The binder covers a mostly β-strand face of an archaeal putative snRNP Sm-like protein, along with a neighbouring loop and short helix. This surface mixes hydrophobic side chains with charged ones, and the binder, a 92-residue minibinder, lays its third and fourth helices across it.

Target sequence: MQKPLNVLNQAINNQVIVTLKGNREYRGVLDGYDPHMNLVLKNAEELINSEVVRKLTVAIVRGDNVIYISP

Starting binder: SIKEEKFALIKRLVMRFLKKKGLDSKISESDVDNIIEDYLSYVKESQLDEVTLILILMLVMDQSLKKMGISDKEADELLDEFAEFLQDYFNQ

The two are predicted to dock like this:
């Protein structure tokens, strides 16, 4: 049985901060997600060790790498 | 039709990645076709925006790798690479 995360449903079309393993972070507008918690972010910044390393019109984040998502 | 165009795009991107990784011989094109059709059958044409297309691509690749009998660990690594591959495509 799959359970969608209430946080993801509430965060759709809003800016989010996605914290990943390895001191990686994405900041962007949550545009969609799936039951595997793959996330699509728009106008995103990828940060490594708190430094912006990429700016992406579209970022694709695999749920297996996600630790925490903050609205 | 939009569904036919998106089917062709999904197949092209999936097969391009599989060929890049040397995995295209481990799954038939008809198996890939069936996986794509299964996911597209649940989606209305009005819902086939870029986000939905990206998520379908990730699901199709995941299912394709499972059909090959690849270990969960190897599949996870390939899906990370596929996400980067798609990111490169959709940002250009």
């Amino acid at each position: 049985m799959q359970k969608p995360l209430n946080v993801l449903n509430q965060a759709i079309n809003n800016q989010v901060i996605v914290t990943l393993k390895g001191n990686r972070e994405y900041r962007g507008v949550l545009d969609g997600y799936d039951p595997h918690m793959n996330l699509v972010l728009k106008n995103a910044e990828e940060l490594i060790n708190s430094e912006v390393v990429r700016k992406l019109t579209v970022a694709i984040v695999r749920g297996d790498n996600v630790i925490y998502i903050s609205p | 039709s939009i569904k036919e165009e998106k089917f062709a795009l999904i197949k092209r991107l999936v097969m391009r990645f599989l060929k890049k990784k040397g995995l295209d011989s481990k799954i038939s094109e008809s198996d890939v076709d069936n996986i794509i059709e299964d996911y597209l059958s649940y989606v209305k044409e009005s819902q086939l925006d870029e986000v939905t297309l990206i998520l379908i691509l990730m699901l199709v690749m995941d299912q394709s790798l499972k059909k090959m009998g690849i270990s969960d660990k190897e599949a996870d690594e390939l899906l990370d690479e596929f996400a980067e591959f798609l990111q490169d495509y959709f940002n250009q």

All structures and binding effects here are computed, not measured, and may be mistaken. Each round edits the binder and compares the variant with the current lead, initially the starting design.

Round 1 makes V51A in helix 3, where valine packs on the target's Asp31 and Val40. V51A is likely an improvement, and the variant becomes the current lead. Alanine keeps both contacts, although the binder's Glu50 loses its salt bridge to target Lys42 and its Leu59 loosens from target His36. A smaller side chain may let the helix sit more comfortably against the sheet.

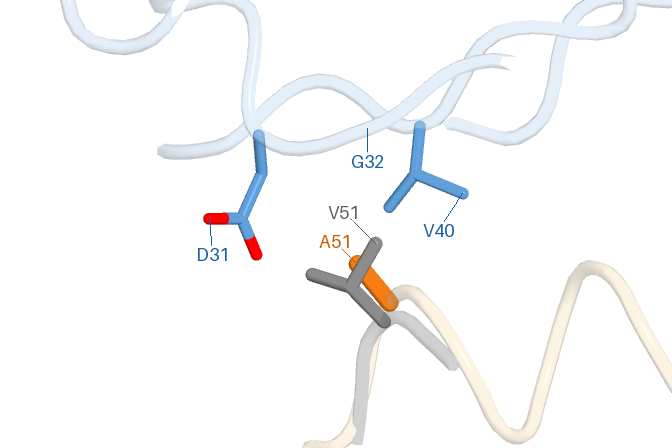
V51A beside target Asp31, Gly32 and Val40, with the old side chain gray, the new one orange and target residues blue. Only one of the repeated predictions is pictured each time, with dashes for its possible hydrogen bonds; the discussion ignores those that don't recur across predictions.

Round 2 combines L55A and E84D. Leu55 in helix 3 packs on the target's Gly32, Tyr33, Asp34, Asn38 and Val40, while Glu84 in helix 4 forms a salt bridge with target Arg54. Here the edits sharply lower predicted binding. Ala55 only grazes Asp34, and Asp84 has no steady partner. Both side chains are probably too short, though their effects cannot be separated.

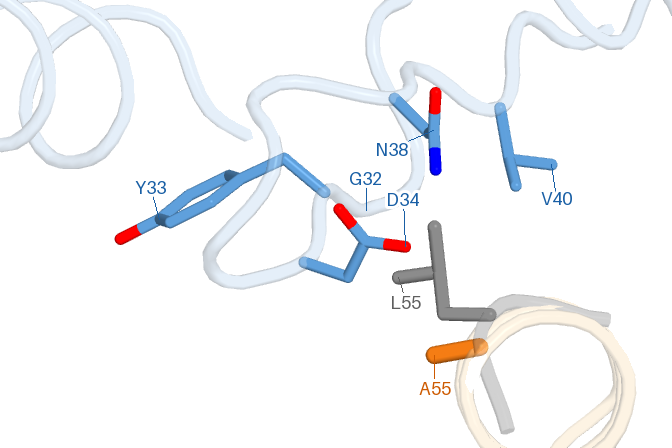
L55A with target Gly32, Tyr33, Asp34, Asn38 and Val40.

Round 3 tries E77K at a helix 4 position with no steady target contact. The E77K variant shows essentially unchanged predicted binding and is not kept. Lysine finds no partner either, which probably explains why reversing the charge matters so little.

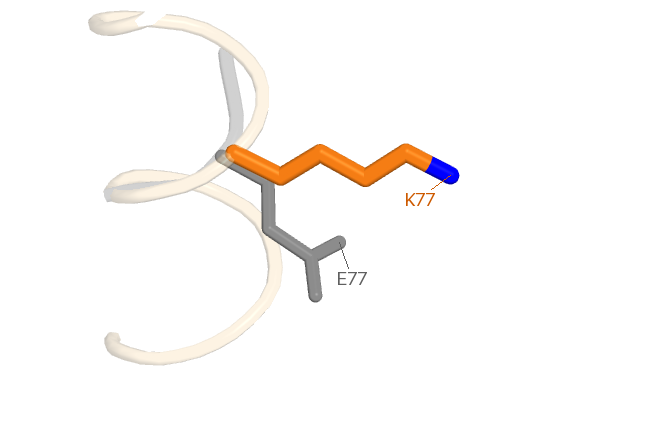
E77K, with no target residue near enough to draw.

Round 4 pairs E84K with F90R in helix 4. Glu84 bridges to the target's Arg54, and Phe90 brushes its Val58. Once these edits are made, the modelled interaction is severely undermined. The variant cannot be placed reliably on the target. Lys84 would face a like charge and Arg90 would bring charge near a hydrophobic residue, so either could be responsible.

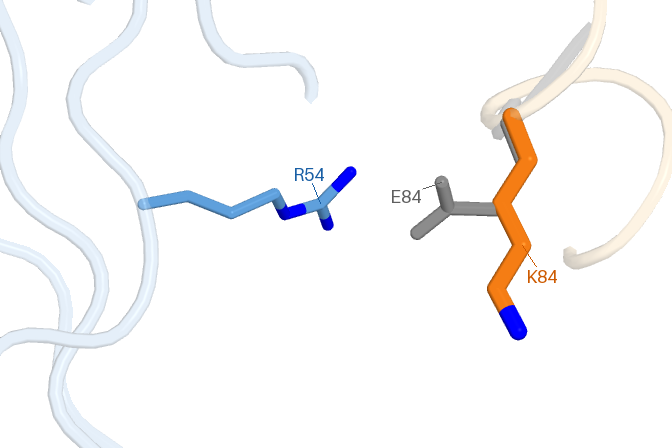
E84K near target Arg54, with the variant overlaid on the earlier design's pose.

Round 5 makes I54T and L86F. Ile54 in helix 3 packs on the target's Val40 and Ile60, and Leu86 in helix 4 lightly touches that same Ile60. The pair is likely a major setback. No dependable binding arrangement emerges. Threonine offers less hydrophobic surface to this patch, and phenylalanine may crowd it.

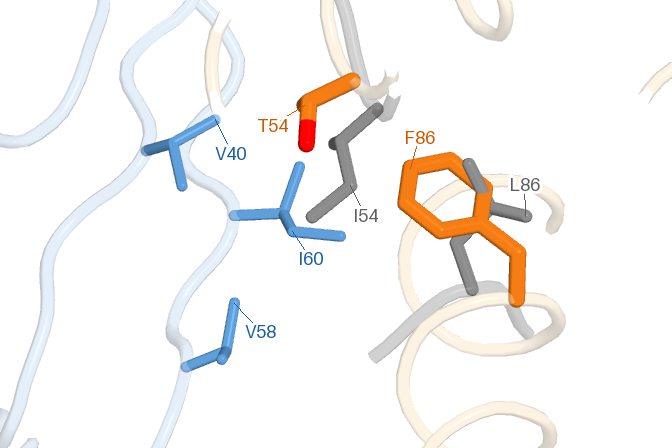
I54T and L86F overlaid on the earlier design's pose, with target Val40, Val58 and Ile60.

Round 6 tests L55Y, replacing the leucine nestled among the target's Gly32, Tyr33, Asp34, Asn38 and Val40. Here L55Y greatly lowers predicted binding. The binder's placement becomes uncertain, and as the only edit, the tyrosine accounts for the loss. Its rigid ring and hydroxyl probably do not fit the space leucine fills.

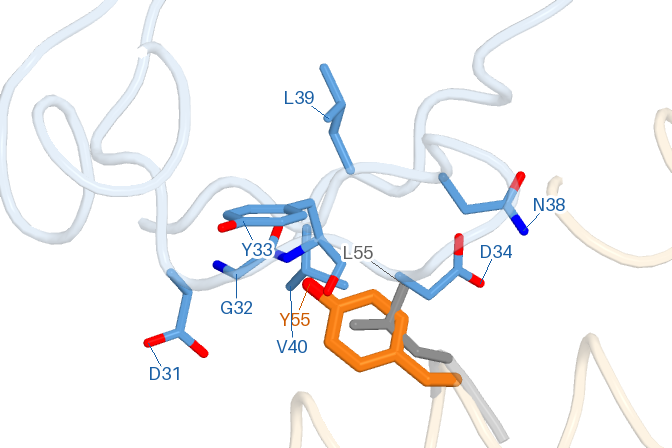
L55Y among target Asp31, Gly32, Tyr33, Asp34, Asn38, Leu39 and Val40.

Round 7 combines A51Y and L55I. Ala51 rests on the target's Asp31 and Val40, a helical turn from where Leu55 meets target residues 32 to 34, Asn38 and Val40. The variant shows far poorer predicted binding. It has no reliable pose. Tyrosine may be too large at 51, and isoleucine, which branches nearer the backbone, may not reproduce leucine's fit.

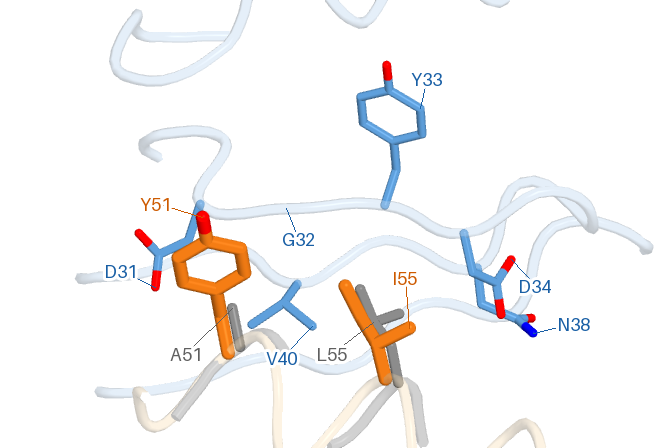
L55I and A51Y with target Asp31, Gly32, Tyr33, Asp34, Asn38 and Val40.

Round 8 makes Q63D and L79G. Gln63 in helix 3 has no steady target contact, and Leu79 in helix 4 packs on the target's Arg62. Once both are made, the modelled interaction is strengthened, and this variant takes over as the current lead. Asp63 has no partner and Gly79 hardly reaches the arginine, but the binder's own Asp62 now forms a salt bridge with it. Removing leucine may make room for this pairing, and the extra negative charge may help, but neither edit is tested alone.

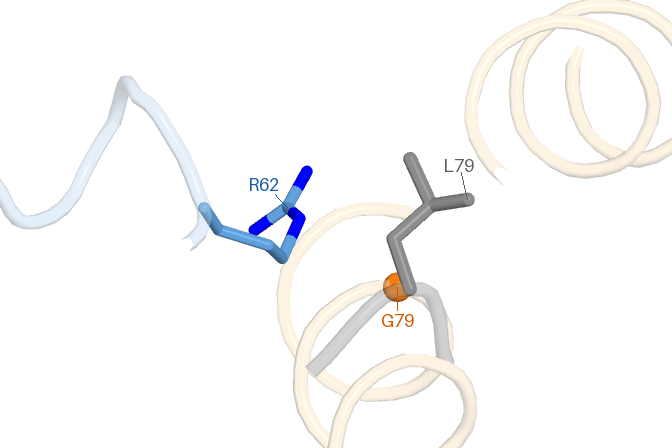
L79G beside target Arg62.

Round 9 pairs A51L with N91F. Ala51 packs on the target's Asp31 and Val40. Asn91, at the end of helix 4, packs on target Leu56 and Val58 and hydrogen-bonds to the target backbone at Thr57 and Val58. These edits are likely a large setback. The complex cannot be modelled with confidence. Leucine may overfill position 51, and phenylalanine's side chain cannot make asparagine's hydrogen bonds.

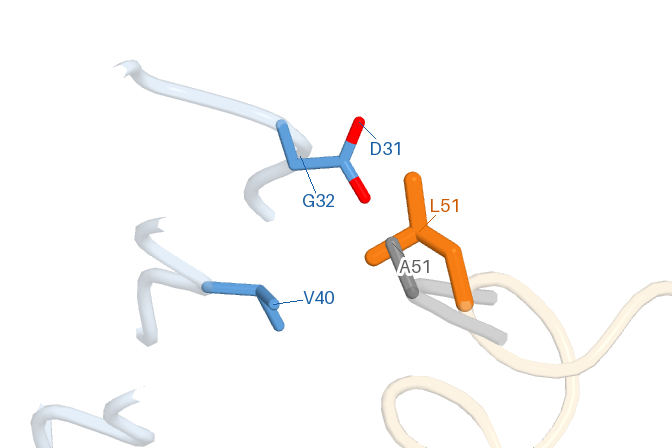
A51L with target Asp31, Gly32 and Val40.

Round 10 tries D72P in helix 4, where the aspartate makes no lasting target contact. Here D72P keeps predicted binding about steady, and the current lead stays. Proline also sits clear of the target. It often disrupts helices but is probably tolerated this near the start of one.

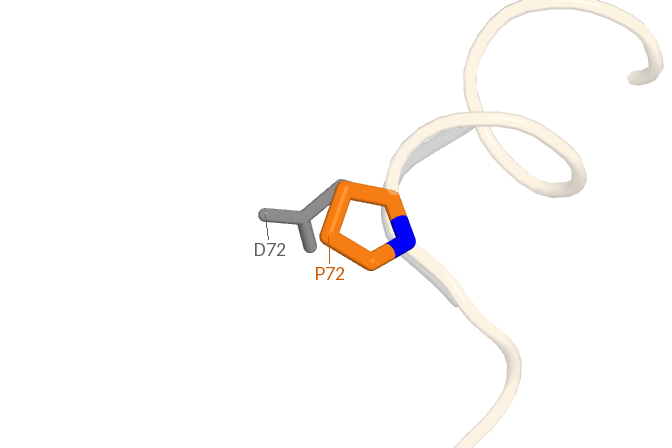
D72P, with no target residue within drawing range.

Round 11 combines L59N and D76K. Leu59 in helix 3 skims the target's Asp34 and His36. Asp76 in helix 4 makes a salt bridge and a backbone hydrogen bond with target Arg62, but lies near the like-charged target Asp64. The variant shows better predicted binding and becomes the current lead. Asn59 hydrogen-bonds to Asp34, while Lys76 bridges to Asp64 and hydrogen-bonds to target Asn65. The binder's Met58 gains packing on target Asn38, although its Asp80 now lies near Asp64. Both edits plausibly suit their acidic neighbours better, and either could supply the gain.

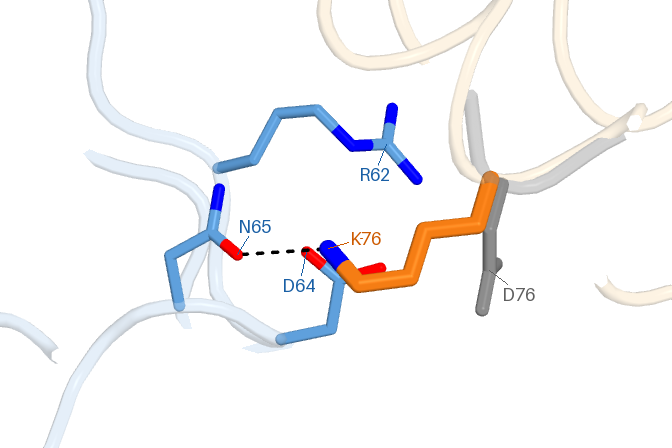
D76K with target Arg62, Asp64 and Asn65.

Round 12 makes E50N and K76A. Glu50 in helix 3 just touches the target's Val58, and Lys76 engages its Asp64 and Asn65. Once these are made, the modelled interaction is roughly preserved, and the current lead stays. Asn50 has no steady contact, and Ala76 only brushes target Arg62 and Asp64. The lysine's bonds thus look dispensable, so the previous gain may owe more to removing Asp76 or adding Asn59.

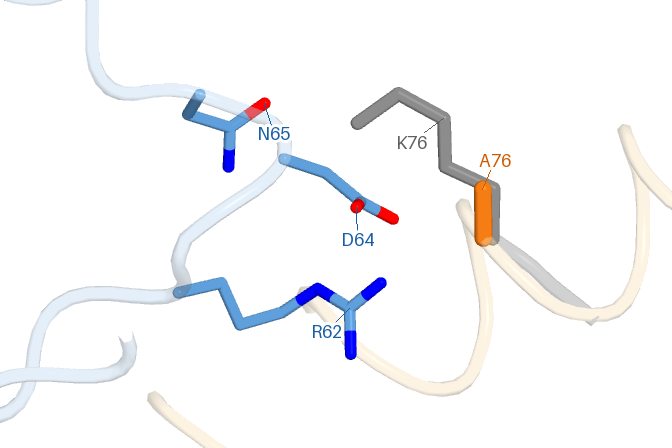
K76A with target Arg62, Asp64 and Asn65.

Round 13 pairs A51G with D62N in helix 3. Ala51 packs on the target's Asp31 and Val40, and the binder's Asp62 bridges to target Arg62. The pair is likely a setback. Gly51 trades the packing for a backbone hydrogen bond to Asp31, and neutral Asn62 loses hold of the arginine. Either loss could matter, as could glycine's tendency to loosen a helix.

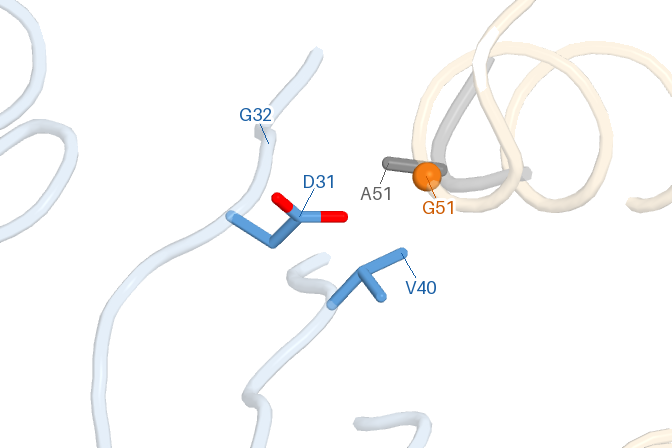
A51G with target Asp31, Gly32 and Val40.

Round 14 combines K76Q and D80E. Lys76 bonds to the target's Asp64 and Asn65. Asp80 packs on and bridges to target Arg62, hydrogen-bonds to Asn65 and sits near Asp64. Here the edits keep predicted binding about level and are not adopted. Gln76 packs on and hydrogen-bonds to Asp64, and Glu80 keeps the aspartate's contacts except the salt bridge. This polar edge seems to accept alternative pairings.

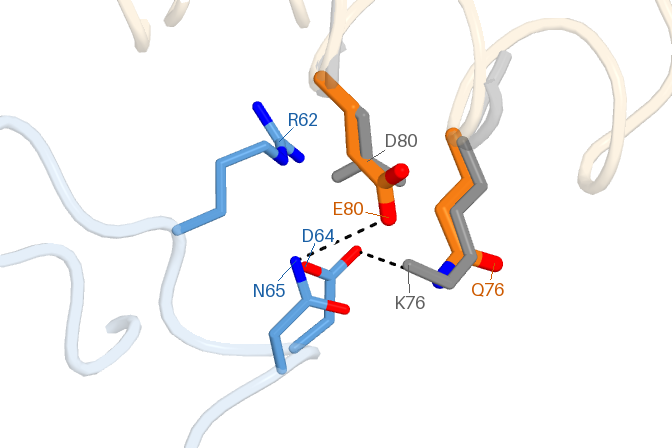
D80E and K76Q with target Arg62, Asp64 and Asn65.

Round 15 makes A51W and L55Y, replacing the alanine on the target's Asp31 and Val40 and the leucine packed around target Gly32 and Asn38. The variant shows much poorer predicted binding. It finds no trustworthy pose. L55Y does this alone in round 6, so the result says little about tryptophan, though more bulk is unlikely to help.

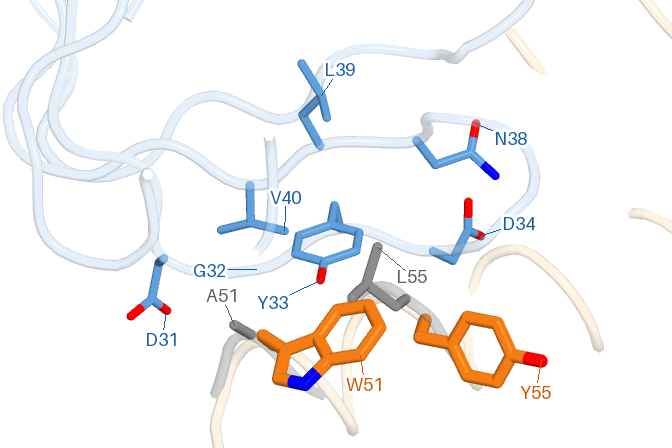
A51W and L55Y with target Asp31, Gly32, Tyr33, Asp34, Asn38, Leu39 and Val40.

Round 16 pairs I54Y with G79D. Ile54 lies on the target's Val40 and Ile60, and Gly79 is barely in reach of its Arg62. Once both are made, the modelled interaction is badly undermined. The binder's position is unresolved. Tyrosine may be too bulky for the hydrophobic patch, or Asp79 may intrude on the arrangement around the arginine.

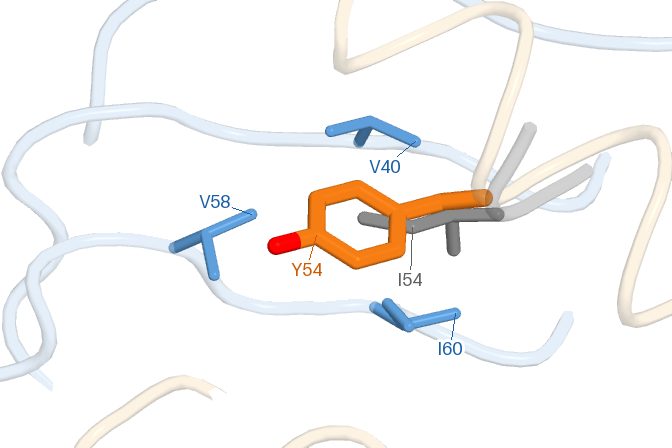
I54Y with target Val40, Val58 and Ile60.

Round 17 makes D62E and K76R. The binder's Asp62 bridges to target Arg62, and its Lys76 bonds to target Asp64 and Asn65. Together the edits are likely a major setback. Glu62 keeps the salt bridge. Arg76 gives up lysine's bonds, packs on Asp64, makes a backbone hydrogen bond with Arg62 and approaches the like-charged target Lys21. The binder's Met58 also loses target Asn38. Repulsion or a poor fit of the longer acid may contribute, but the contacts do not clearly explain so large a drop.

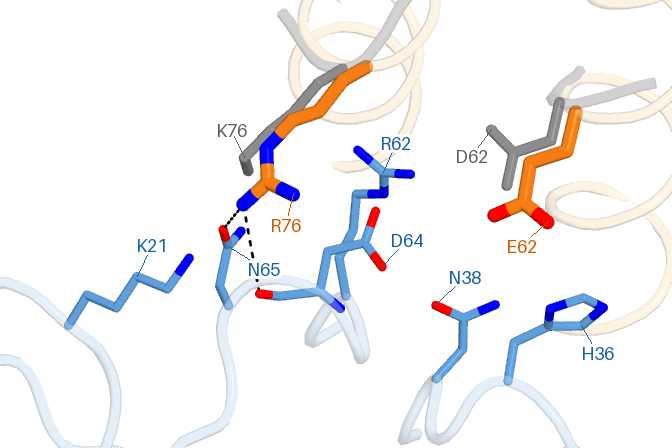
K76R and D62E with target Lys21, His36, Asn38, Arg62, Asp64 and Asn65.

Round 18 combines D80Y and Q87I in helix 4. Asp80 engages the target's Arg62 and Asn65, while Gln87 packs on target Leu56 and Ala59 and hydrogen-bonds to the backbone of target Ile60. Here the edits lower predicted binding substantially. Tyr80 packs on Arg62, Asp64 and Asn65 and hydrogen-bonds to the latter two, but the salt bridge goes, as do the bonds from the binder's Lys76. Ile87 packs on Leu56 and Ile60 without the hydrogen bond. Added packing apparently cannot replace these polar contacts.

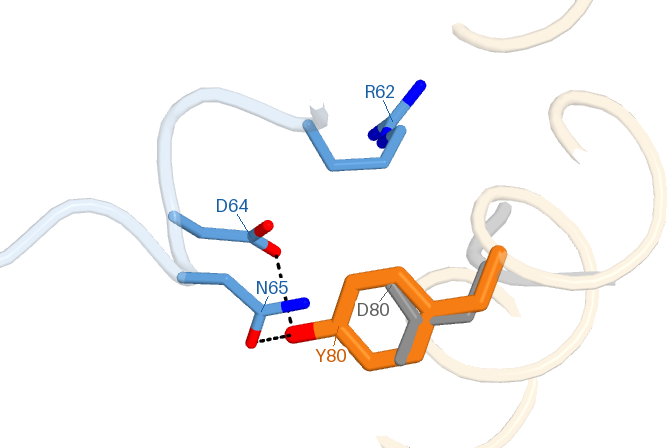
D80Y with target Arg62, Asp64 and Asn65.

Round 19 makes A51T and K76R, where alanine packs on the target's Asp31 and Val40 and lysine bonds to its Asp64 and Asn65. The variant shows largely unchanged predicted binding and is not kept. Thr51 retains the packing and adds a hydrogen bond to Asp31, while Arg76 only grazes target Arg62 and Asp64. Arginine's tolerance here casts suspicion on D62E in round 17, although the arginine sits differently in the two variants.

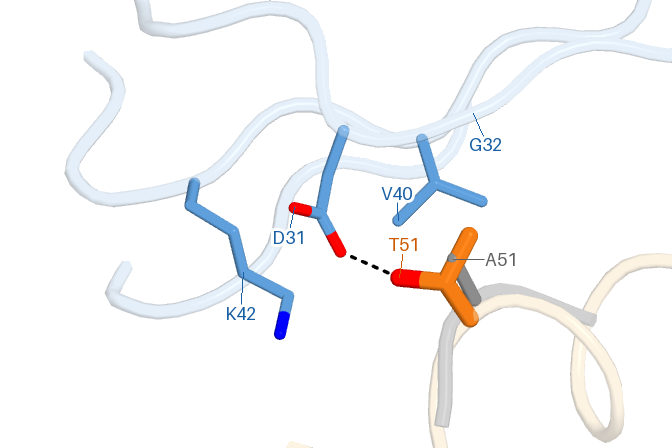
A51T with target Asp31, Gly32, Val40 and Lys42.

The best design is the lead from round 11, carrying V51A, L59N, Q63D, D76K and L79G. It is predicted to bind far better than the start, with a confidently modelled interface.

Final binder: SIKEEKFALIKRLVMRFLKKKGLDSKISESDVDNIIEDYLSYVKESQLDEATLILILMNVMDDSLKKMGISDKEAKELGDEFAEFLQDYFNQ

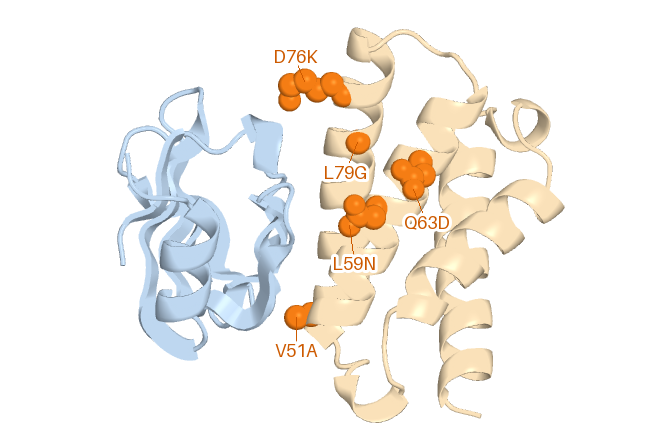
The final complex, with the target pale blue, the binder pale orange and side chains that differ from the start as orange spheres.

The predictions favor a snug hydrophobic core on helix 3: Leu55 against target Gly32 to Asp34, Asn38 and Val40, Ile54 on target Val40 and Ile60, and Met58 reaching target Asn38, Ile60 and Arg62. Binder position 51 suits a small side chain such as alanine or threonine. Bulky replacements at 51, 54 and 55 are best avoided, though only Tyr55 is tested alone.

Around this core, the predictions favor matched polar groups. The binder's Asp62 and Asp80 meet target Arg62, with glycine leaving room at 79, while its Asn59 meets target Asp34 and its Glu84 meets target Arg54. Its Gln87 and Asn91 hydrogen-bond to the target backbone, and variants that make either hydrophobic fare poorly, as do those altering Asp62 or Glu84, always alongside another edit. Binder position 76, near target Asp64, accepts several neutral or basic residues, and positions 72 and 77 appear to matter little.